# Side-chain requirements of a minibinder for a DUF4304 domain-containing protein

The target, from a DUF4304 domain-containing protein of Devosiaceae: MTIPDALQTYVQRGIFKSFNAQPDQRKFDFVWLNRKRMHVHWNAGRNAIVFKDVLHNIPARSRHYREVRAYLKGRTSPDLPAHRRVDPDLFDLVCENHKSVVSVGLRLKSGSQGAAVRRLTALVHELFIYHHDRWPEYMYENFGSPLE

The starting design, a 93-residue minibinder: MESYEIRYFEKALKIAGMTLEEVEKMPIEDLIEIAKQLVKYLRNTGNPNPDIYVRFFLEIVFEIYKSKNPKLSDEEAIEAFNEIEDKVEEAFE

Co-folded model of the target and the binder:
Amino acid sequence: MTIPDALQTYVQRGIFKSFNAQPDQRKFDFVWLNRKRMHVHWNAGRNAIVFKDVLHNIPARSRHYREVRAYLKGRTSPDLPAHRRVDPDLFDLVCENHKSVVSVGLRLKSGSQGAAVRRLTALVHELFIYHHDRWPEYMYENFGSPLE
Amino acid sequence: MESYEIRYFEKALKIAGMTLEEVEKMPIEDLIEIAKQLVKYLRNTGNPNPDIYVRFFLEIVFEIYKSKNPKLSDEEAIEAFNEIEDKVEEAFE
Repeated sequence: MTIPDALQTYVQRGIFKSFNAQPDQRKFDFVWLNRKRMHVHWNAGRNAIVFKDVLHNIPARSRHYREVRAYLKGRTSPDLPAHRRVDPDLFDLVCENHKSVVSVGLRLKSGSQGAAVRRLTALVHELFIYHHDRWPEYMYENFGSPLE
Repeated sequence: MESYEIRYFEKALKIAGMTLEEVEKMPIEDLIEIAKQLVKYLRNTGNPNPDIYVRFFLEIVFEIYKSKNPKLSDEEAIEAFNEIEDKVEEAFE
């Protein structure tokens, strides 16, 4: 299953709304978590899929960003159940911060394109769930999530 | 499992109107049908974070599935979770 086909399964299930794909099948956008328009880049040359700009207003030299990186690294732990784990034999984590905007992705090693889409989509969702608990004021201010 | 994840487990059960004891005794096919109804319910209400509770109910269903299939390899576990997720989230609207 290719990257575009795998993303389409989420559209068919009603998870991704307002889905667009560029003609070259390298860039996609859709509405998802917290009604945010997500932007996904597939770089075939680097064998990497990235959710661009998933978390904004997080300075690169902040405690918040250090915790994001620590959280993502923890998702490679062998103590996690297989369906929640980023297997380092299959994928490398990509975490970028440009002008206080965070992008998260996977570079495929021996992992398939279909598995990469499923794991990365789940990872982005898990990252948002983590933020709802750890950074509720940030989520309220930046994504409109209610305070508990 | 993190403590906040346990709280979401408990909230997902409460929203579904079930106890863990009730869920543990149910066939997987019935749990999948309950999960489908939960998805429809949460997506059609004004719940601000509906996908969180759906996700944690799926985790409950999958733990029960694993308890009934104890010899799954990691690859088999991933495939089974994906199949359950696909069945629950089959929606055309």

The site is largely helical. It combines basic residues (Arg13, Arg84, Arg118) and acidic ones (Glu126, Asp133) with packing surfaces at Ala82, His83 and Ile129, and the starting binder meets it mainly through helices 1, 4 and 5. All complexes are modelled, and all binding outcomes are predicted from them rather than measured. Each candidate is made from, and compared with, the best design so far, called the parent.

## The rim at target Arg13 and the helical face

The Glu89 to Asp change is predicted to be neutral for binding. In the binder's C-terminal loop, Glu89 rests against target Arg13. The shorter Asp89 keeps that contact and adds target Ile15, while binder Asp86 settles against target Arg13. Either acid appears to suit this position, and the parent is retained.

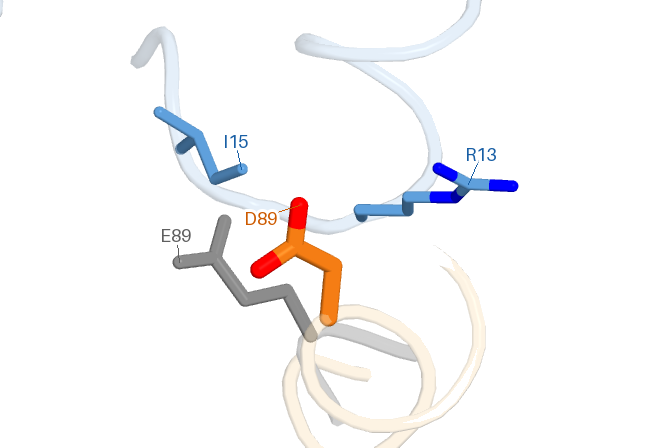
Binder Glu89 to Asp, with the old side chain in gray, the new one in orange, and target Arg13 and Ile15 in blue. Throughout, dashed lines are the polar contacts of just the one model drawn; the text counts only contacts that most of the models share.

The expected effect of Glu5 to Tyr, Phe62 to His and Asn82 to Gln on affinity is strongly detrimental. In the parent, Glu5 of helix 1 forms a salt bridge with target Arg84, Phe62 of helix 4 lies against target His83, and Asn82 of helix 5 hydrogen-bonds to target Arg118. The candidate cannot be placed reliably on the target. The lost charge, the more polar ring and the longer amide could each contribute.

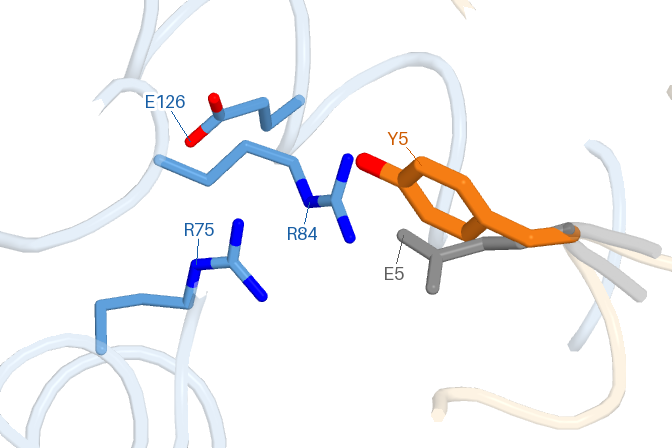
Binder Glu5 to Tyr, with target Arg75, Arg84 and Glu126.

After Arg43 to His, Asn49 to Asp and Glu85 to Arg, modelled binding is far worse than that of the parent. Originally, binder Arg43 in helix 3 hydrogen-bonds to the backbone of target Arg13, loop residue Asn49 grazes target Asn34 and His132, and Glu85 in helix 5 pairs with target Arg118. No dependable complex emerges for this candidate. Repulsion between the new arginine and target Arg118 is one plausible cause.

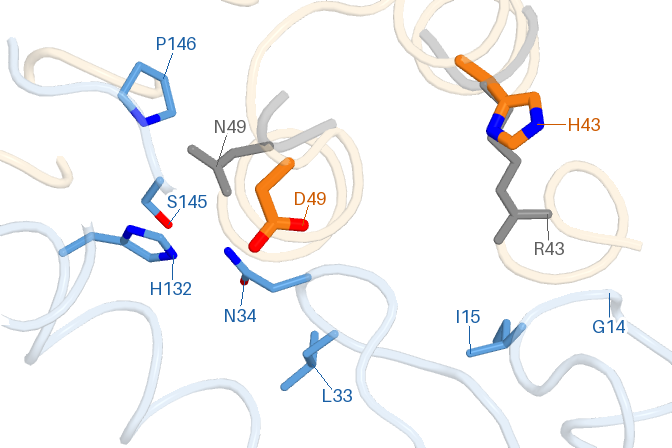
Binder Asn49 to Asp and Arg43 to His, laid onto the parent's pose, with target Gly14, Ile15, Leu33, Asn34, His132, Ser145 and Pro146.

## Helix 1 and the loop before helix 4

The essential prediction for Arg7 to Phe is that it greatly weakens the interaction with the target. Binder Arg7, in helix 1, forms a salt bridge with target Asp133, whereas Phe7 finds no lasting partner. A new contact between binder Phe92 and target Ile15 does not compensate. Since the mutation stands alone, it suggests that the target's carboxylate needs a positive partner here.

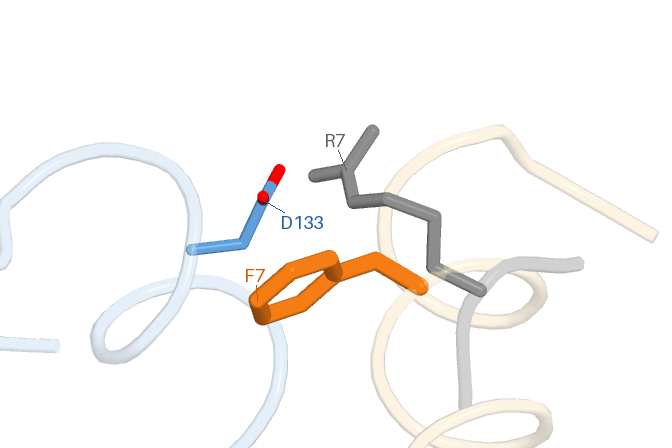
Binder Arg7 to Phe, with target Asp133.

The binder bearing Ile6 to Arg and Asn49 to Leu is predicted to engage the target more tightly than the parent does. Binder position 6, in helix 1, makes no persistent contact before or after, and Leu49 gives up the asparagine's glancing approach to target Asn34 and His132. Elsewhere, binder Arg43 meets target Ile15, and binder Asp74 gains a salt bridge with target Arg85. The mutated residues' own contacts do not explain the gain. Both mutations pass into the new parent.

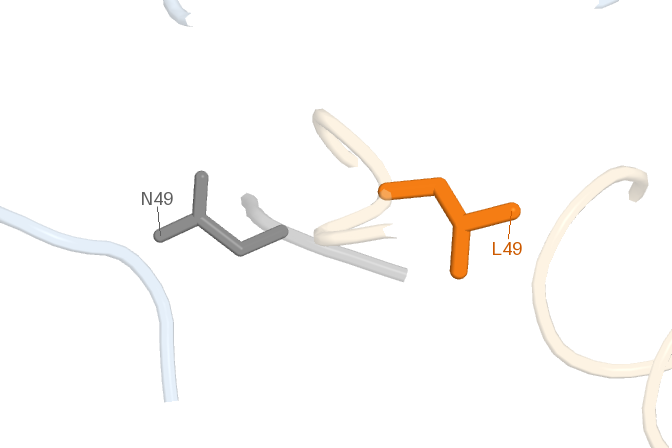
Binder Asn49 to Leu, with the old binder laid onto the new pose and no target residue near enough to draw.

The Glu5 to Arg candidate, as modelled, binds the target far worse. Binder Arg5 still lies against target Arg84, but a salt bridge has become a meeting of like charges, the likely source of the penalty. Binder Asn82 also loses its hydrogen bond to target Arg118. New salt bridges from binder Glu59 to target Arg84 and from binder Glu89 to target Arg13 fail to offset these changes.

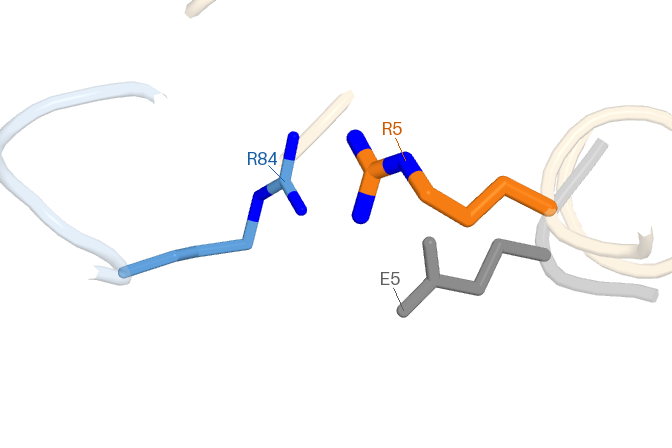
Binder Glu5 to Arg, with target Arg84.

## Helices 4 and 5 and their neighbours

The Phe62 to Tyr change is predicted to hurt binding severely. Either ring sits against target His83, but contacts shift elsewhere: binder Arg43 leaves target Ile15 and binder Asp74 loses target Arg85, although binder Arg55 also escapes the like charge of target Arg84. The added hydroxyl may be poorly accommodated, but the local contact does not account for so large a loss.

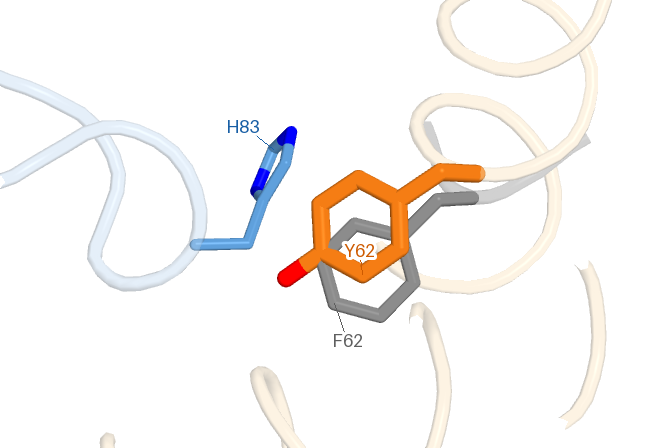
Binder Phe62 to Tyr, with target His83.

The computed effect of Lys11 to Arg with Glu85 to Trp on affinity is highly detrimental. In the parent, Lys11 of helix 1 has no stable partner, while Glu85 pairs with target Arg118. The candidate's binding mode is left uncertain. Replacing that acid with a bulky, neutral indole seems more disruptive than exchanging one base for another, though neither mutation is tested alone.

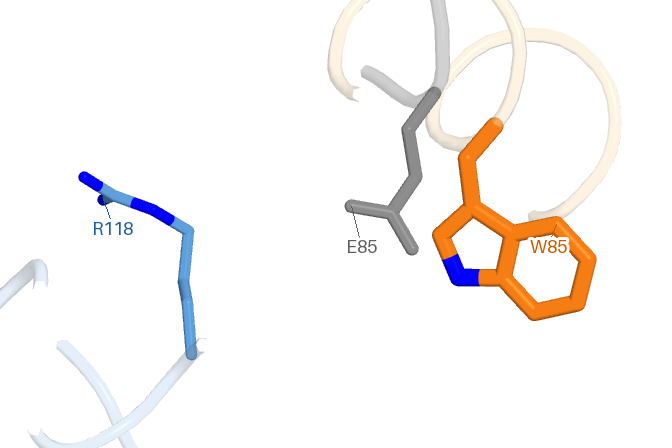
Binder Glu85 to Trp, with target Arg118.

Predicted binding after Pro50 to Ile is better than that of the parent. Neither residue, at the start of binder helix 4, holds a contact with the target. Nearby, however, binder Pro48 now meets target Pro146, and binder Ile52 meets target His132. Binder Arg55 moves clear of target Arg84 and Arg119, while binder Arg43 loses target Ile15. Removing proline's backbone constraint may let the helix seat more favorably. This candidate becomes the parent.

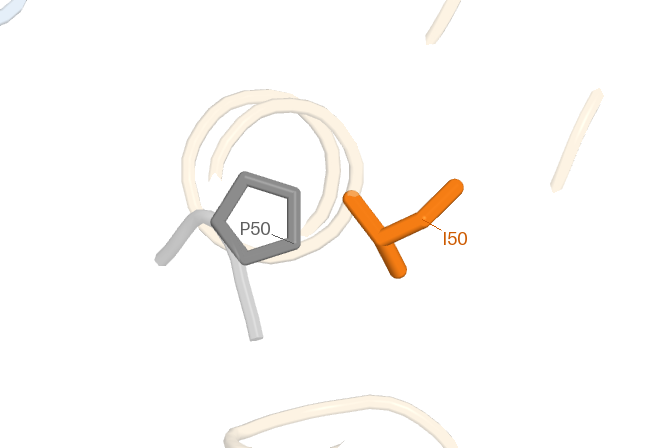
Binder Pro50 to Ile, with the old binder laid onto the new pose and no target residue within drawing range.

## The terminal loops and the target's arginines

The central prediction for Glu2 to Ser, Asn69 to His and Glu90 to Asp is that together they greatly weaken the interaction. None of these binder loop positions has a steady contact in the parent, and afterwards only Asp90 brushes target Arg13. Binder Arg55 leaves target His125 and approaches the like charge of target Arg119, binder Glu89 loses target Arg13, and binder Asp51 gains target Leu33. The damage appears indirect and cannot be assigned to one mutation.

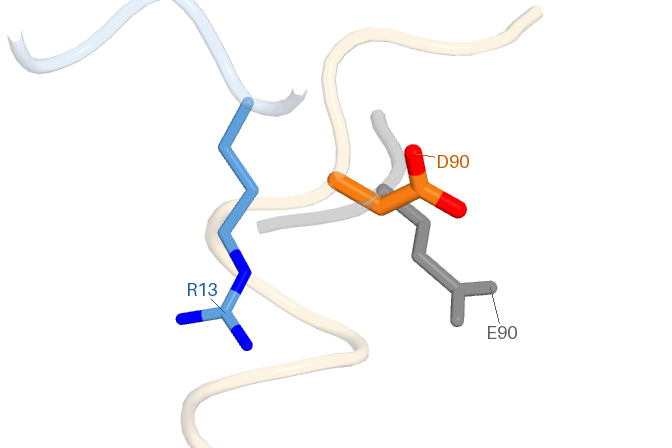
Binder Glu90 to Asp, with target Arg13.

The binder bearing Tyr8 to Leu, Glu85 to Lys and Phe92 to Tyr is expected to engage the target far less tightly than the parent does. In helix 1, Leu8 only skims target Ile129, against which Tyr8 packs. Binder Lys85 forfeits the salt bridge with target Arg118 and scarcely reaches target Tyr10, while binder loop residue 92 shifts from target Gly14 to Ile15. Losing the acid at binder position 85 again accompanies a large decline, though again alongside other mutations.

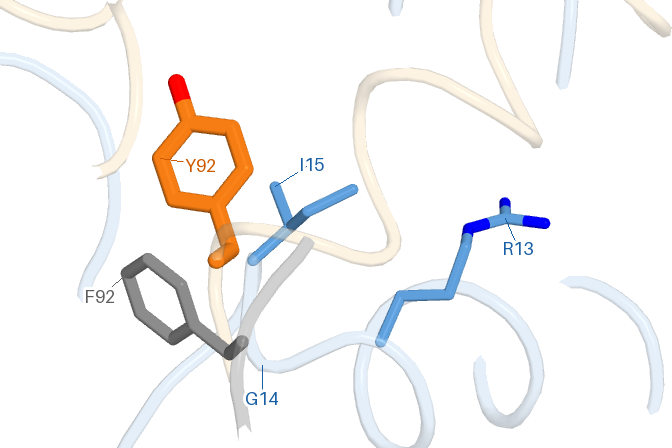
Binder Phe92 to Tyr, with the old binder laid onto the new pose, beside target Arg13, Gly14 and Ile15.

The candidate with Phe56 to Ile, Glu85 to Asp and Phe92 to Met, as modelled, binds the target better. Binder Asp85 keeps the salt bridge with target Arg118 and engages target Arg13 through both charge pairing and a backbone hydrogen bond. Binder Ile56, in helix 4, relinquishes target Ile129, and binder Met92 trades target Gly14 for a light touch on target Lys17. Binder Glu2 now pairs with target Arg75 and Arg84, although binder Tyr8, Asn82 and Glu89 lose interactions. Better charge pairing plausibly outweighs the lost packing, but no single mutation can take the credit. All three enter the new parent.

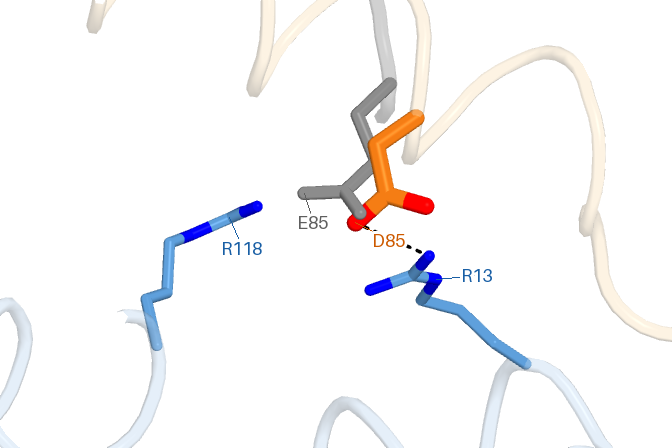
Binder Glu85 to Asp, with target Arg13 and Arg118.

## Around target His83 and Arg84

The combined Tyr8 to Phe and Glu59 to Arg change is predicted to hurt binding greatly. Binder Glu59, in helix 4, hydrogen-bonds to target His83 and forms a salt bridge with target Arg84, whereas Arg59 only grazes target Arg84, His125, Glu126 and Ile129. Binder Phe8 lies more firmly against target Asp133 than Tyr8 does, but binder Asp51 loses its hold on target Leu33, Asn34 and His125. Charge reversal beside target Arg84 is the likelier cause, even though binder Glu63 takes over the salt bridge.

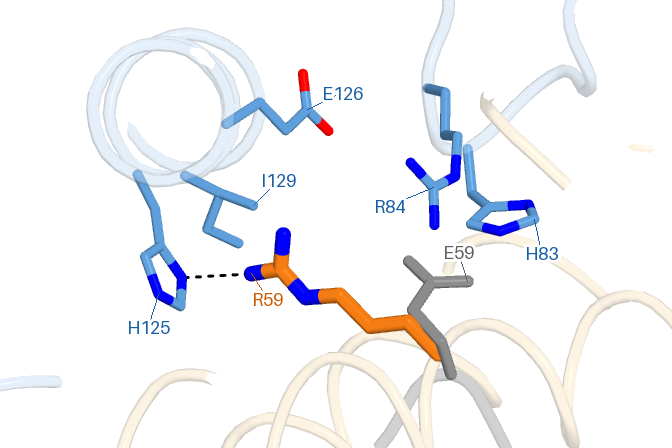
Binder Glu59 to Arg, with target His83, Arg84, His125, Glu126 and Ile129.

The expected effect of Glu2 to Ser alone on affinity is detrimental. In this parent, Glu2 forms salt bridges with target Arg75 and Arg84, and the short, neutral serine holds neither. Binder Tyr4 also loses target Tyr71 and Tyr130 while gaining target His132. The acid, unengaged in an earlier parent, now appears to help anchor the binder's N terminus.

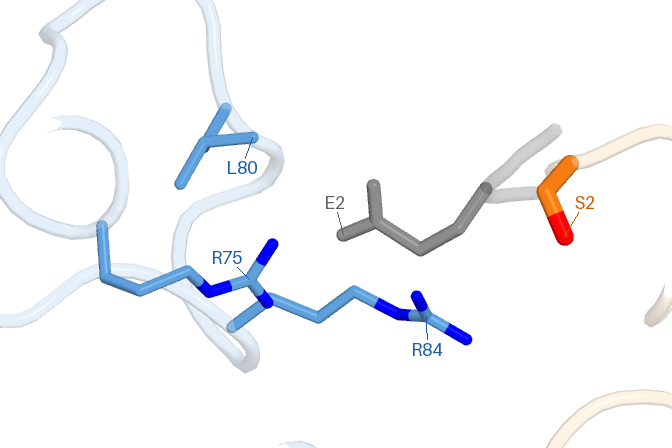
Binder Glu2 to Ser, with target Arg75, Leu80 and Arg84.

After Leu49 to Asn, Glu59 to Asp and Phe62 to Tyr, computed binding is far worse than that of the parent. The parent's Leu49 by now rests on target Pro146, its Glu59 engages target His83 and Arg84, and its Phe62 adjoins target His83. The candidate adopts no trustworthy bound arrangement. Binder Tyr62, already damaging alone, may suffice to explain this, so the cost of the other mutations remains unknown.

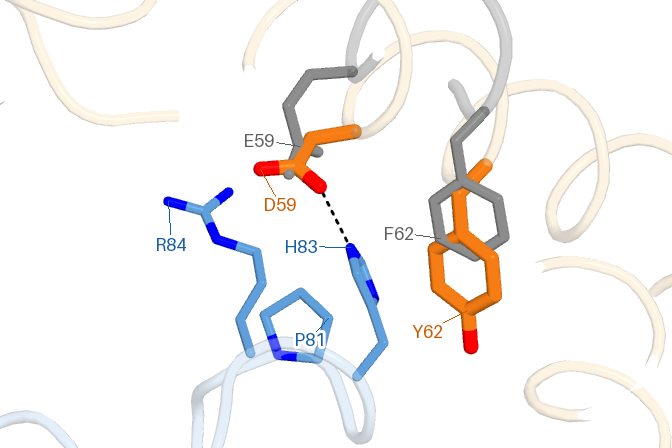
Binder Glu59 to Asp and Phe62 to Tyr, with target Pro81, His83 and Arg84.

## The interface as a whole

The best design carries Ile6 to Arg, Asn49 to Leu, Pro50 to Ile, Phe56 to Ile, Glu85 to Asp and Phe92 to Met. It is predicted to bind far better than the starting design, and its interface is modelled with confidence.

Its sequence: MESYERRYFEKALKIAGMTLEEVEKMPIEDLIEIAKQLVKYLRNTGNPLIDIYVRIFLEIVFEIYKSKNPKLSDEEAIEAFNEIDDKVEEAME

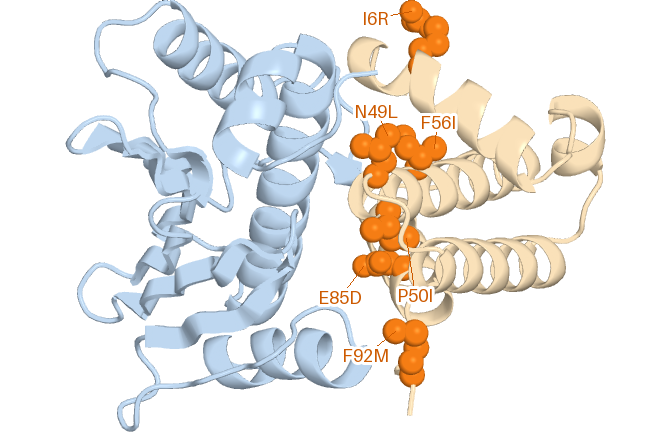
The final complex, with the target in pale blue, the binder in pale orange, and side chains that differ from the start as orange spheres.

The predictions favor a binder that meets the target's arginines with acids: Glu2, Glu5 and Glu59 around target Arg84, and Asp85 and Asp86 at target Arg13 and Arg118. The target's acids take the opposite charge, with binder Arg7 at target Asp133 and binder Arg55, never itself mutated, at target Glu126. Packing comes from binder Phe62 and Phe81 on target His83, Tyr4 and Ile52 on target Ile129, and Pro48 and Leu49 on target Pro146, with isoleucine preferred to proline at binder position 50.

On the evidence of single mutations, the predictions disfavor arginine at binder position 5, phenylalanine at 7, tyrosine at 62 and serine at 2. Less directly, the combined mutations argue for keeping glutamate at binder position 59 and avoiding basic or bulky aromatic side chains at 85.